Researcher: The site on this target poses a mixed chemical problem. A greasy helix stripe (V13, V16, F20) runs into acids D23 and D24, while a second helix offers E66 beside R69, and a strand presents I50, R51 and Y52. One binder face has to satisfy oil and both charges. The target is the DksA C4-type domain-containing protein from Chloroflexota, and the starting binder is a nanobody, numbered sequentially along its chain.

Target sequence: MGRWLSAEQVRAVAAVMRLFVEDDLANGVSPTRGLWCDACERVRPAPGFIRYEQRQVCNACATEYEIQRARGLVRSIKEYLTAIRARRNAERP

Starting nanobody: QVQLVESGGGLVQPGGSLRLSCAASRSISKLKIIGWYRQAPGKERESVASHFLGILTFYADSVKGRFTISRDNAKNTVYLQMNSLKPEDTAVYYCTTIRSLLFRESWGQGTQVTVSS

Predicted structure:
Amino acid sequence: MGRWLSAEQVRAVAAVMRLFVEDDLANGVSPTRGLWCDACERVRPAPGFIRYEQRQVCNACATEYEIQRARGLVRSIKEYLTAIRARRNAERP
Amino acid sequence: QVQLVESGGGLVQPGGSLRLSCAASRSISKLKIIGWYRQAPGKERESVASHFLGILTFYADSVKGRFTISRDNAKNTVYLQMNSLKPEDTAVYYCTTIRSLLFRESWGQGTQVTVSS
Repeated sequence: MGRWLSAEQVRAVAAVMRLFVEDDLANGVSPTRGLWCDACERVRPAPGFIRYEQRQVCNACATEYEIQRARGLVRSIKEYLTAIRARRNAERP
Repeated sequence: QVQLVESGGGLVQPGGSLRLSCAASRSISKLKIIGWYRQAPGKERESVASHFLGILTFYADSVKGRFTISRDNAKNTVYLQMNSLKPEDTAVYYCTTIRSLLFRESWGQGTQVTVSS
């Protein structure tokens, strides 16, 4: 069952996730380095990538996941990944 | 590296209370996201409570109103106060932090909570 978050609360989660990008840049991670994102299944800029268990997820996808987790829509990274794969498959002709 | 060690689990009766502790090897005031997960036998690990850098705290619907996450920066410890415990709360409870890919994630062995009459 999901829960309401205000726009301010959503922005606060995103702001915390952005701090991971800033930390990686400060530690010398190149913004032109690419890494494979297990969520969106694309090569994405390396700064702010998050490790969830055995998975690596770009900052944009990790931010969406954390917002959905804060809303109670998903309980784990595995649930999130399962849901986005199902949505992607349903959208194919 | 941040090391997190859970303690405080045990066997309690339905309606009872426990307080779990999560001791960190370094200052918790600099951890961006810290929280509690649990895993019951035969089930997947699930989020229970999370604390976002002092800005936002949220709880799984199944524990809201019964569980409270808190922190003591001076002791580098995060707590999970669990009240009105139910058999459905039986699980191994883990304290975790969300880390960038460059830092190794640290998981402890967890602490067992068993709610049974």

Modeller: Everything I say about structure or binding comes from computation; no effect here has been checked at the bench. Where substitutions come as a pair, the result belongs to the pair.

Researcher: The first mutant is F52->E + L56->T, both in CDR2. In the baseline, F52 packs against the target's V13, V16 and E66, and L56 against Q9. What happens?

Modeller: The mutant is predicted to weaken binding strongly, so the baseline stays. The model no longer places the binder reliably, so no new contacts can be read. A likely reason is that E52 would put a negative charge among valines and near the target's own E66.

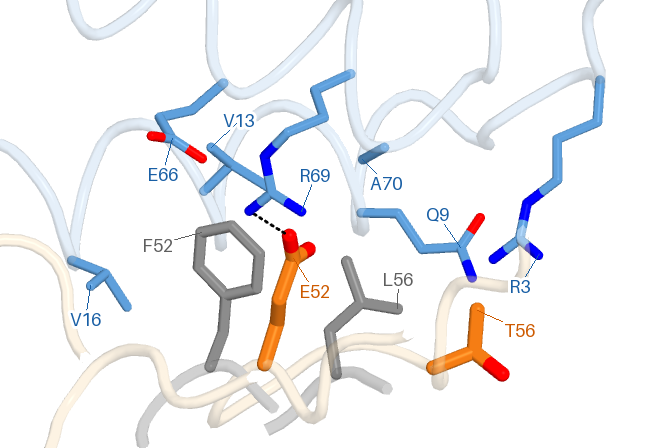
F52->E + L56->T, with the old side chains in gray, the new ones in orange and target residues including Q9, V13, V16 and E66 in blue. The close-ups each come from a single predicted structure, whose polar contacts are dashed; the discussion ignores those that don't recur across predictions.

Researcher: Next, K32->L in CDR1 + F52->V. K32 lies along L19 and F20 and forms a salt bridge with D23; F52 has the contacts you just heard. Does a greasier, slimmer pair help?

Modeller: Predicted binding is reduced, and the baseline is kept. L32 still covers L19 and F20 and reaches V16, but it cannot pair with D23. V52 touches only V16. Lost charge pairing and a smaller side chain at 52 probably both matter.

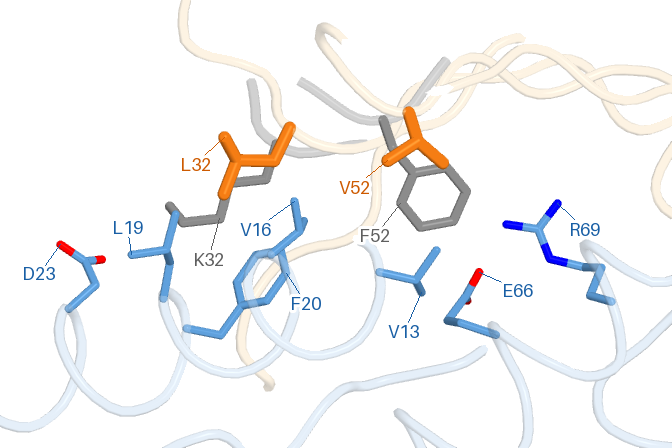
K32->L + F52->V beside target residues V16, L19, F20, D23 and E66.

Researcher: Now CDR3: R99->E + S100->L. R99 only grazes F20, I50 and R51, while S100 hydrogen-bonds to D24.

Modeller: This mutant is predicted to bind more weakly; both original residues stay. E99 now merely skims F20, and L100 packs on F20 without the hydrogen bond to D24. Near two acids, giving up a polar partner for a greasy one is a plausible cost.

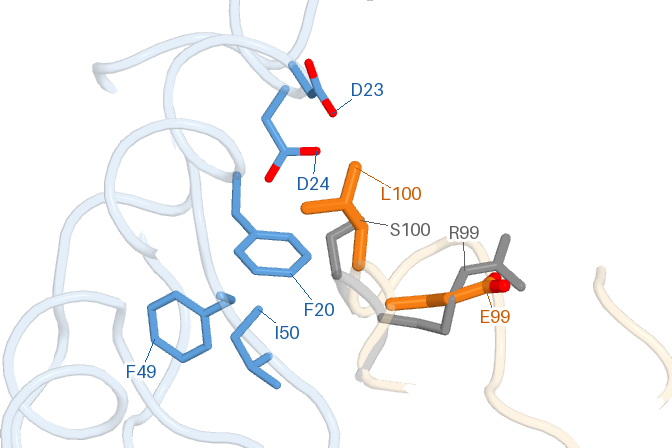
R99->E + S100->L near target residues F20, D23, D24 and I50.

Researcher: Back to CDR2 with I55->L + F58->I. I55 hardly meets A12 and V16; F58 rests on R69 and A70. Is losing an aromatic ring harmful here?

Modeller: No, the pair is predicted to be beneficial, and L55 and I58 enter the baseline. L55 now packs on A12, and I58 keeps both of the old ring's neighbors. Elsewhere, L101's backbone gains a hydrogen bond to R51, while F52 loses its contact with E66. These small changes don't clearly explain the gain.

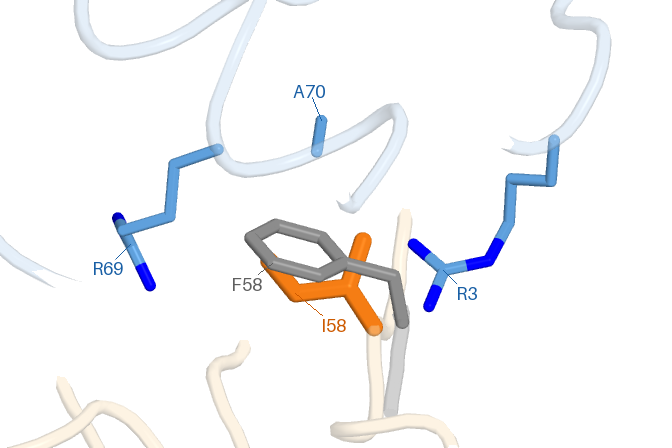
F58->I beside target residues R3, R69 and A70.

Researcher: On that baseline, K32->R + E105->Q. K32 still holds D23 and lies on L19 and F20; E105, at the end of CDR3, packs on R51.

Modeller: Predicted binding is reduced, so K32 and E105 remain. R32 reproduces every contact of the lysine. Q105 only brushes R51 and E53, and a backbone pairing between R99 and R51 disappears. Losing a negative charge near R51 may contribute, but the pair leaves that open.

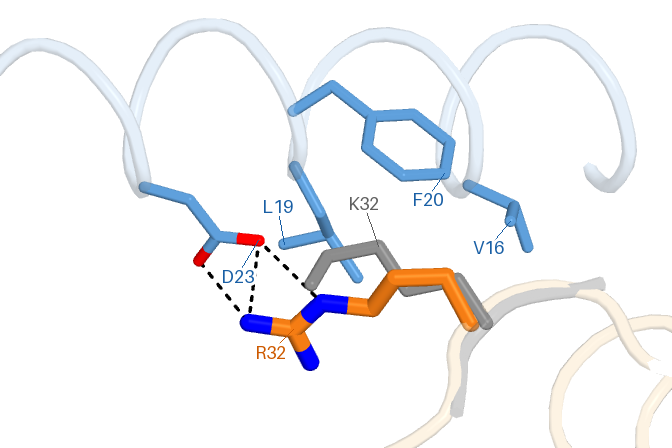
K32->R beside target residues V16, L19, F20 and D23.

Researcher: What about L101->F + F103->R, also in CDR3? L101 packs on F49, R51 and Q56 and has backbone hydrogen bonds with F49 and R51. F103 has no lasting contact.

Modeller: The mutant is predicted to be deleterious, and the baseline is unchanged. Yet F101 touches more of the target, adding L35 and I50, and R103 hydrogen-bonds to N27. Backbone hydrogen bonds to R51 from residues 99 and 101 are gone, but the contacts as a whole don't account for the result.

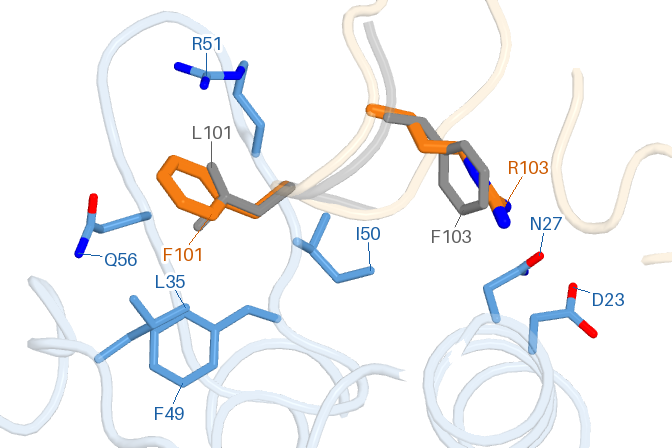
L101->F + F103->R among target residues N27, L35, F49, I50 and R51.

Researcher: Then S50->K + L53->F in CDR2. S50 hydrogen-bonds to R69, and L53 packs on V16. Could a lysine reach E66 instead?

Modeller: It does, forming a salt bridge, but the mutant is predicted to weaken binding by a large margin. S50 and L53 stay. K50 also sits close to R69, which carries the same charge, and that is a likely penalty. F53 moves to L19, while framework contacts from E46 to R75 and S47 to R69 are lost.

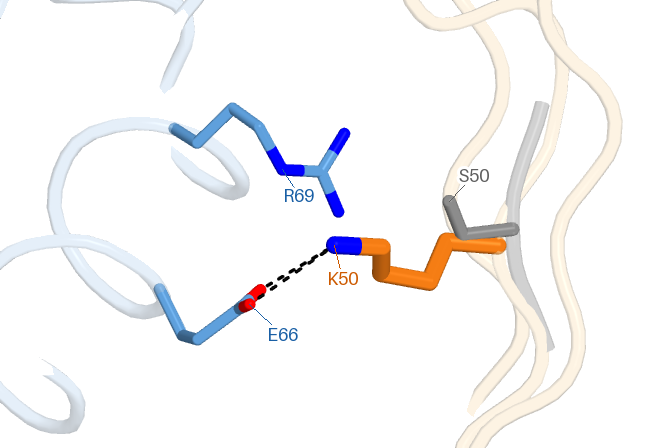
S50->K beside target residues E66 and R69.

Researcher: Return to CDR3 with L102->T + F103->K. L102 packs on V29, and F103 still has no steady partner.

Modeller: Predicted binding is improved, and T102 and K103 join the baseline. K103 packs on F20, D24 and I50, forms a salt bridge with D24, and hydrogen-bonds through its side chain to F49's backbone; its own backbone pairs with R51's. T102 is only near R51. Opposite charge at D24 suggests that K103 matters most, though the pair doesn't prove it.

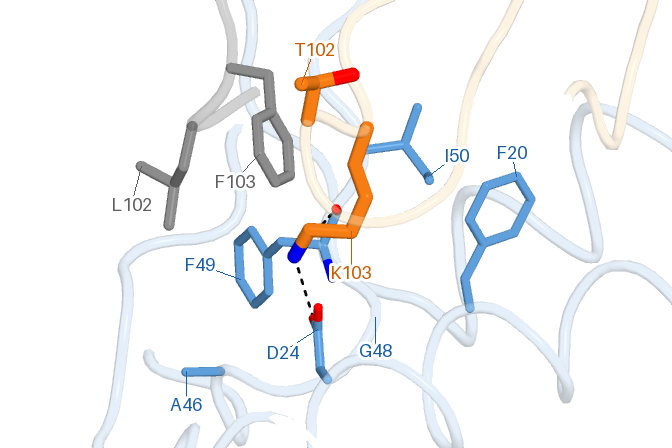
L102->T + F103->K, the old binder laid onto the new pose, with target residues F20, D24, F49 and I50.

Researcher: Next is I33->D in CDR1 + I58->L. I33 now packs on F20 and E66, and I58 on R3 and A70.

Modeller: This one is predicted to bind more weakly, leaving both isoleucines in place. D33 barely reaches F20, and L58 keeps A70 but drops R3. The whole pose also shifts. An acid set between a phenylalanine and E66 is poorly matched, which may explain part of the loss.

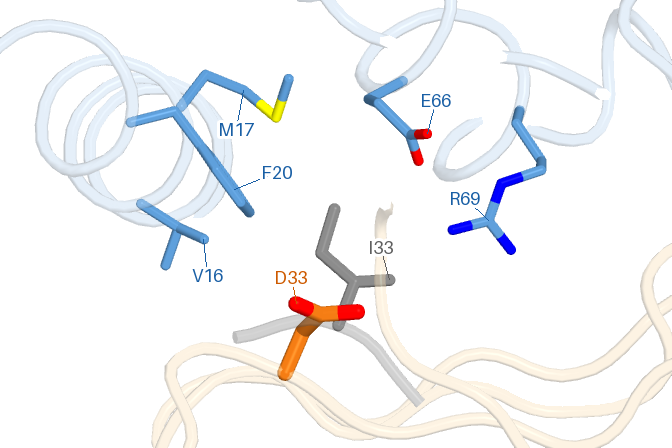
I33->D beside target residues V16, F20, E66 and R69.

Researcher: Here is a single substitution: F52->Y. The phenylalanine currently packs on V13 and E66.

Modeller: It is predicted to be neutral, so F52 is retained. Y52 packs on V13, V16 and E66, and its side chain hydrogen-bonds to E66, including its backbone, and to R69. The ring is preserved; the added polar contacts bring no predicted gain, perhaps because the hydroxyl gives up water to make them.

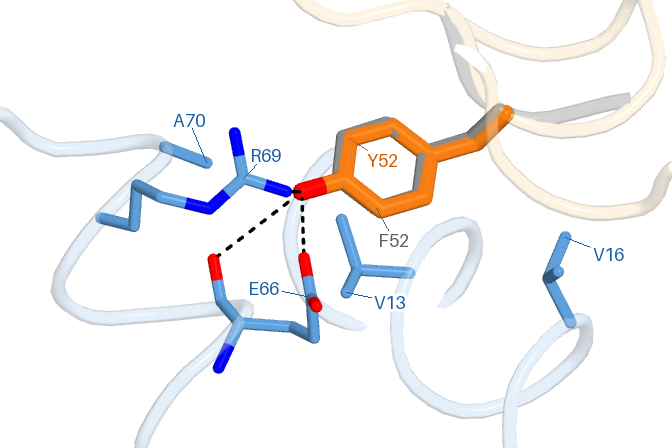
F52->Y among target residues V13, V16, E66 and R69.

Researcher: Try I33->L + I58->V, then. These are conservative swaps: I33 touches F20 and E66, I58 touches R3 and A70.

Modeller: Conservative or not, the mutant is predicted to weaken binding greatly, and the baseline holds. L33 loses F20, and V58 loses R3. K103 also loses its hydrogen bond to F49's backbone. A poorer greasy fit is likely, but these losses look small beside the size of the effect.

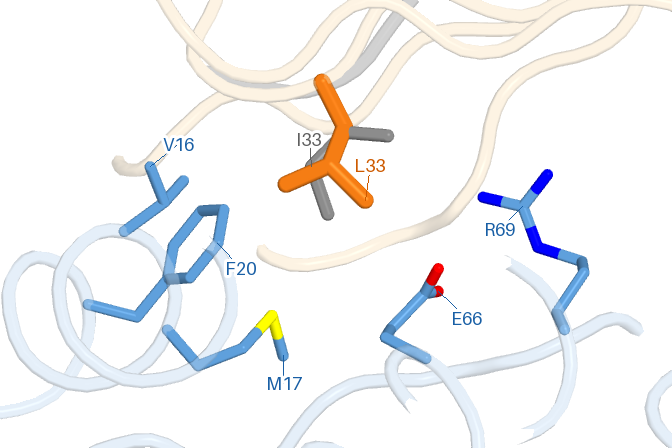
I33->L beside target residues V16, F20, E66 and R69.

Researcher: And I33->L + F52->I, with F52 still packed on V13 and E66?

Modeller: Again, a large loss of binding is predicted; I33 and F52 stay. L33 hardly meets E66 and R69, while I52 packs on V16 alone. S100 loses a hydrogen bond to D23, and K103 no longer packs on D24. Replacing the broad ring with a smaller side chain probably leaves the greasy patch less covered.

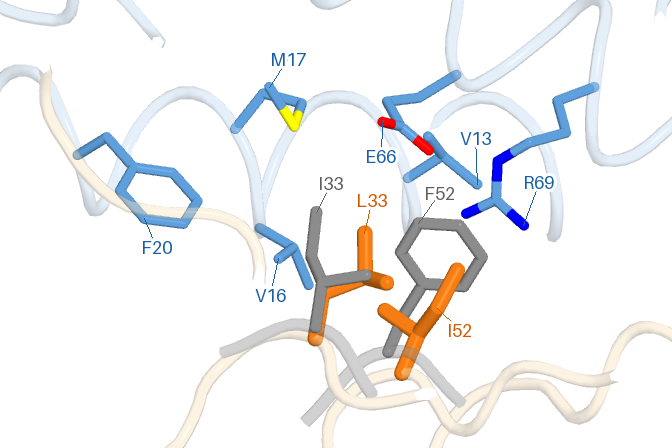
I33->L + F52->I among target residues V13, V16, F20 and E66.

Researcher: Could a positive charge at 33 exploit E66? The mutant is I33->R + E105->V. E105 packs on Y52, and its backbone pairs with that of R51.

Modeller: R33 does make that salt bridge, yet the mutant is predicted to be strongly deleterious. Neither substitution is kept. R33 also crowds the like-charged R69 and gives up F20; V105 has no lasting contact, and the pose shifts. Repulsion at R69 is a reasonable partial explanation.

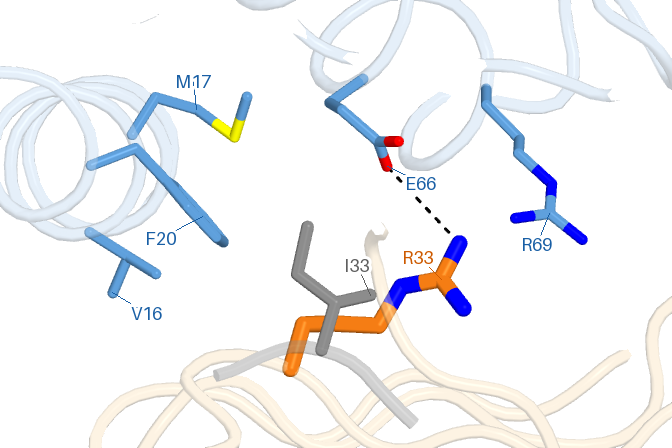
I33->R beside target residues F20, E66 and R69.

Researcher: K32->R comes back, now with G54->D in CDR2. K32 has its usual place on L19, F20 and D23, and G54 touches nothing steadily.

Modeller: This time the mutant is predicted to strengthen binding, and R32 and D54 are carried forward. R32 repeats the lysine's contacts, and D54 still has none. Elsewhere, E44 gains contacts with S76 and K78 while S100 loses its hydrogen bond to D23. The contacts don't explain the gain.

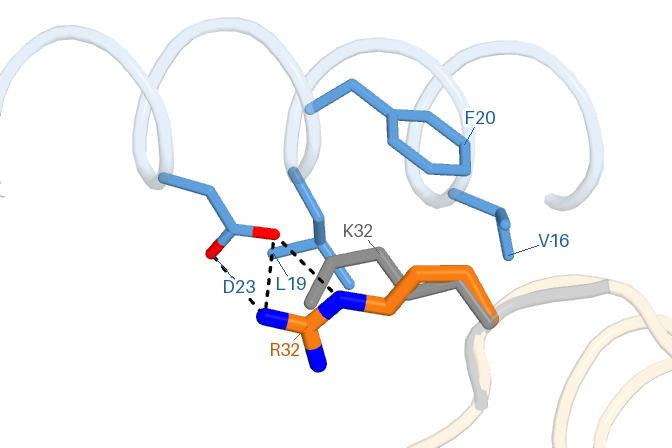
K32->R beside target residues V16, L19, F20 and D23.

Researcher: Next, S100->I + E105->Q. S100 hydrogen-bonds to D24, and E105 packs on R51 and E53.

Modeller: Predicted binding is reduced, and S100 and E105 are kept. I100 packs on D23 but has no hydrogen bond to offer either acid. Q105 packs on Y52 and keeps a backbone pairing with R51. A greasy side chain against an acid is a likely weakness.

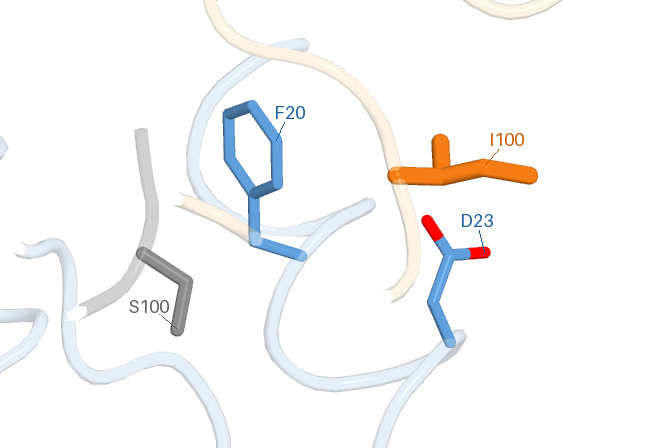
S100->I, the old binder laid onto the new pose, with target residues F20 and D23.

Researcher: Does F52->Y alone behave differently on this newer baseline, where F52 packs on V13 and V16?

Modeller: Predicted binding is unchanged once more, so the phenylalanine stays. Y52 trades V16 for E66 and again hydrogen-bonds to E66 and R69. As before, the retained ring seems to be what counts.

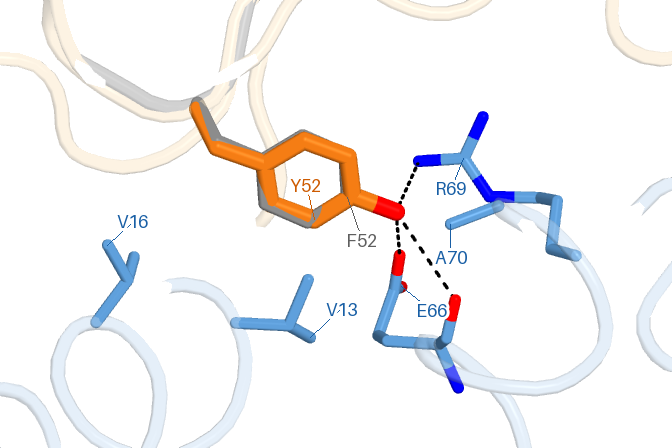
F52->Y in the newer baseline, with target residues V13, V16, E66 and R69.

Researcher: Another single substitution: L53->S in CDR2. L53 packs on V16, so a small polar residue sounds risky.

Modeller: It is predicted to bind more tightly, and S53 enters the baseline. S53 still touches V16, but the pose shifts: Y37 gains a hydrogen bond to R69, and F52 gains A70. The smaller side chain may allow that resettling, though this is only an inference.

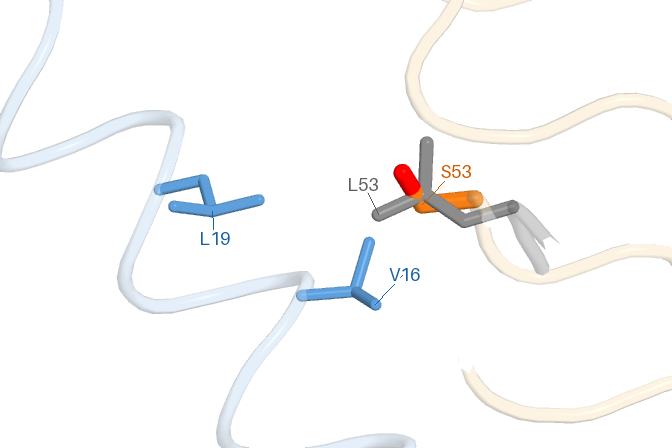
L53->S beside target residues V16 and L19.

Researcher: Now I58->F + K103->E. I58 has moved onto L5, while K103 holds D24 and packs on F20 and I50.

Modeller: The mutant is predicted to weaken binding, and I58 and K103 remain. F58 settles on R69 and A70. E103 retains only a backbone hydrogen bond to R51, and the pose shifts. A negative charge cannot pair with D24, the likeliest reason for harm, though F58 could share in it.

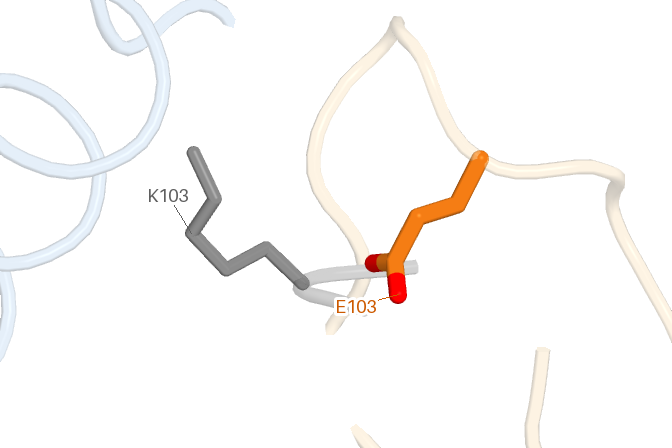
K103->E, the old binder laid onto the new pose, with no target residue close enough to be drawn.

Researcher: Lastly, F52->Y + L56->V. F52 packs on V13, V16 and A70, and L56 on Q9 and A12.

Modeller: The pair is predicted to be neutral, and the baseline is retained. Y52 keeps both valines and hydrogen-bonds to E66 and R69, losing A70. V56 holds Q9 and A12, so the slightly shorter side chain still does the job.

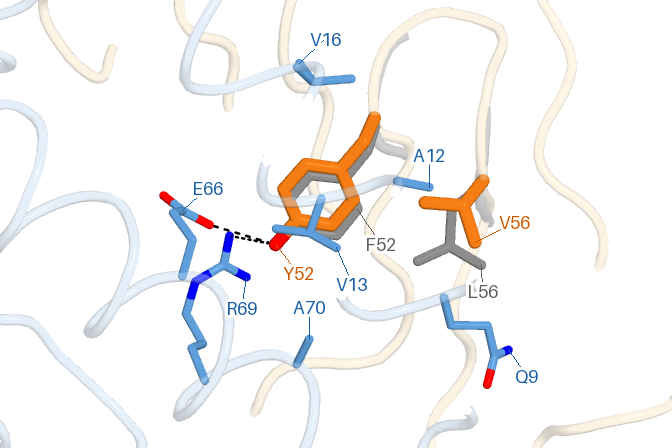
F52->Y + L56->V among target residues Q9, V13, V16, E66 and R69.

Researcher: Which design comes out best overall?

Modeller: The baseline carrying K32->R, L53->S, G54->D, I55->L, F58->I, L102->T and F103->K. Against the starting nanobody, its predicted binding is greatly improved.

Best design: QVQLVESGGGLVQPGGSLRLSCAASRSISKLRIIGWYRQAPGKERESVASHFSDLLTIYADSVKGRFTISRDNAKNTVYLQMNSLKPEDTAVYYCTTIRSLTKRESWGQGTQVTVSS

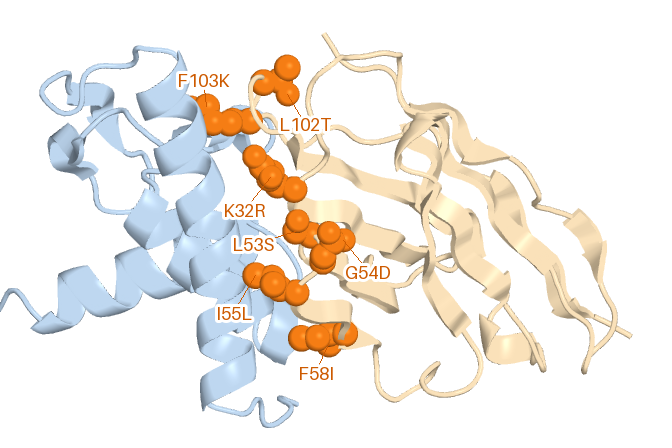
The whole final complex, target in pale blue and binder in pale orange, with side chains that differ from the start as orange spheres.

Researcher: So what does this target want from a binder?

Modeller: The predictions favor a greasy center edged by well-placed charge. At 52, keep an aromatic ring over V13 and V16: tyrosine matches phenylalanine, while the mutants with glutamate, valine or isoleucine all fare worse. At 33, keep isoleucine against F20 and E66; every mutant with leucine, aspartate or arginine there loses, though always alongside a second substitution.

Researcher: And the charged edge?

Modeller: Position 32 favors a basic residue for D23, either lysine or arginine. Position 103 favors lysine for D24, position 100 a small polar serine near both acids. Keep glutamate at 105, near R51, and serine at 50, since added positive charge beside R69 accompanies large predicted losses. Apart from the tyrosine result, all of this rests on paired substitutions.

Researcher: What about the rest of CDR2?

Modeller: Serine at 53 has the clearest support, because it was tested alone. Isoleucine at 58 looks preferable to leucine, valine or phenylalanine, and valine seems tolerated at 56. The benefits of L55, D54 and T102 remain tied to their partners. Above all, avoid acids facing D24 or E66, and don't assume that a new salt bridge or a larger contact area will improve predicted binding.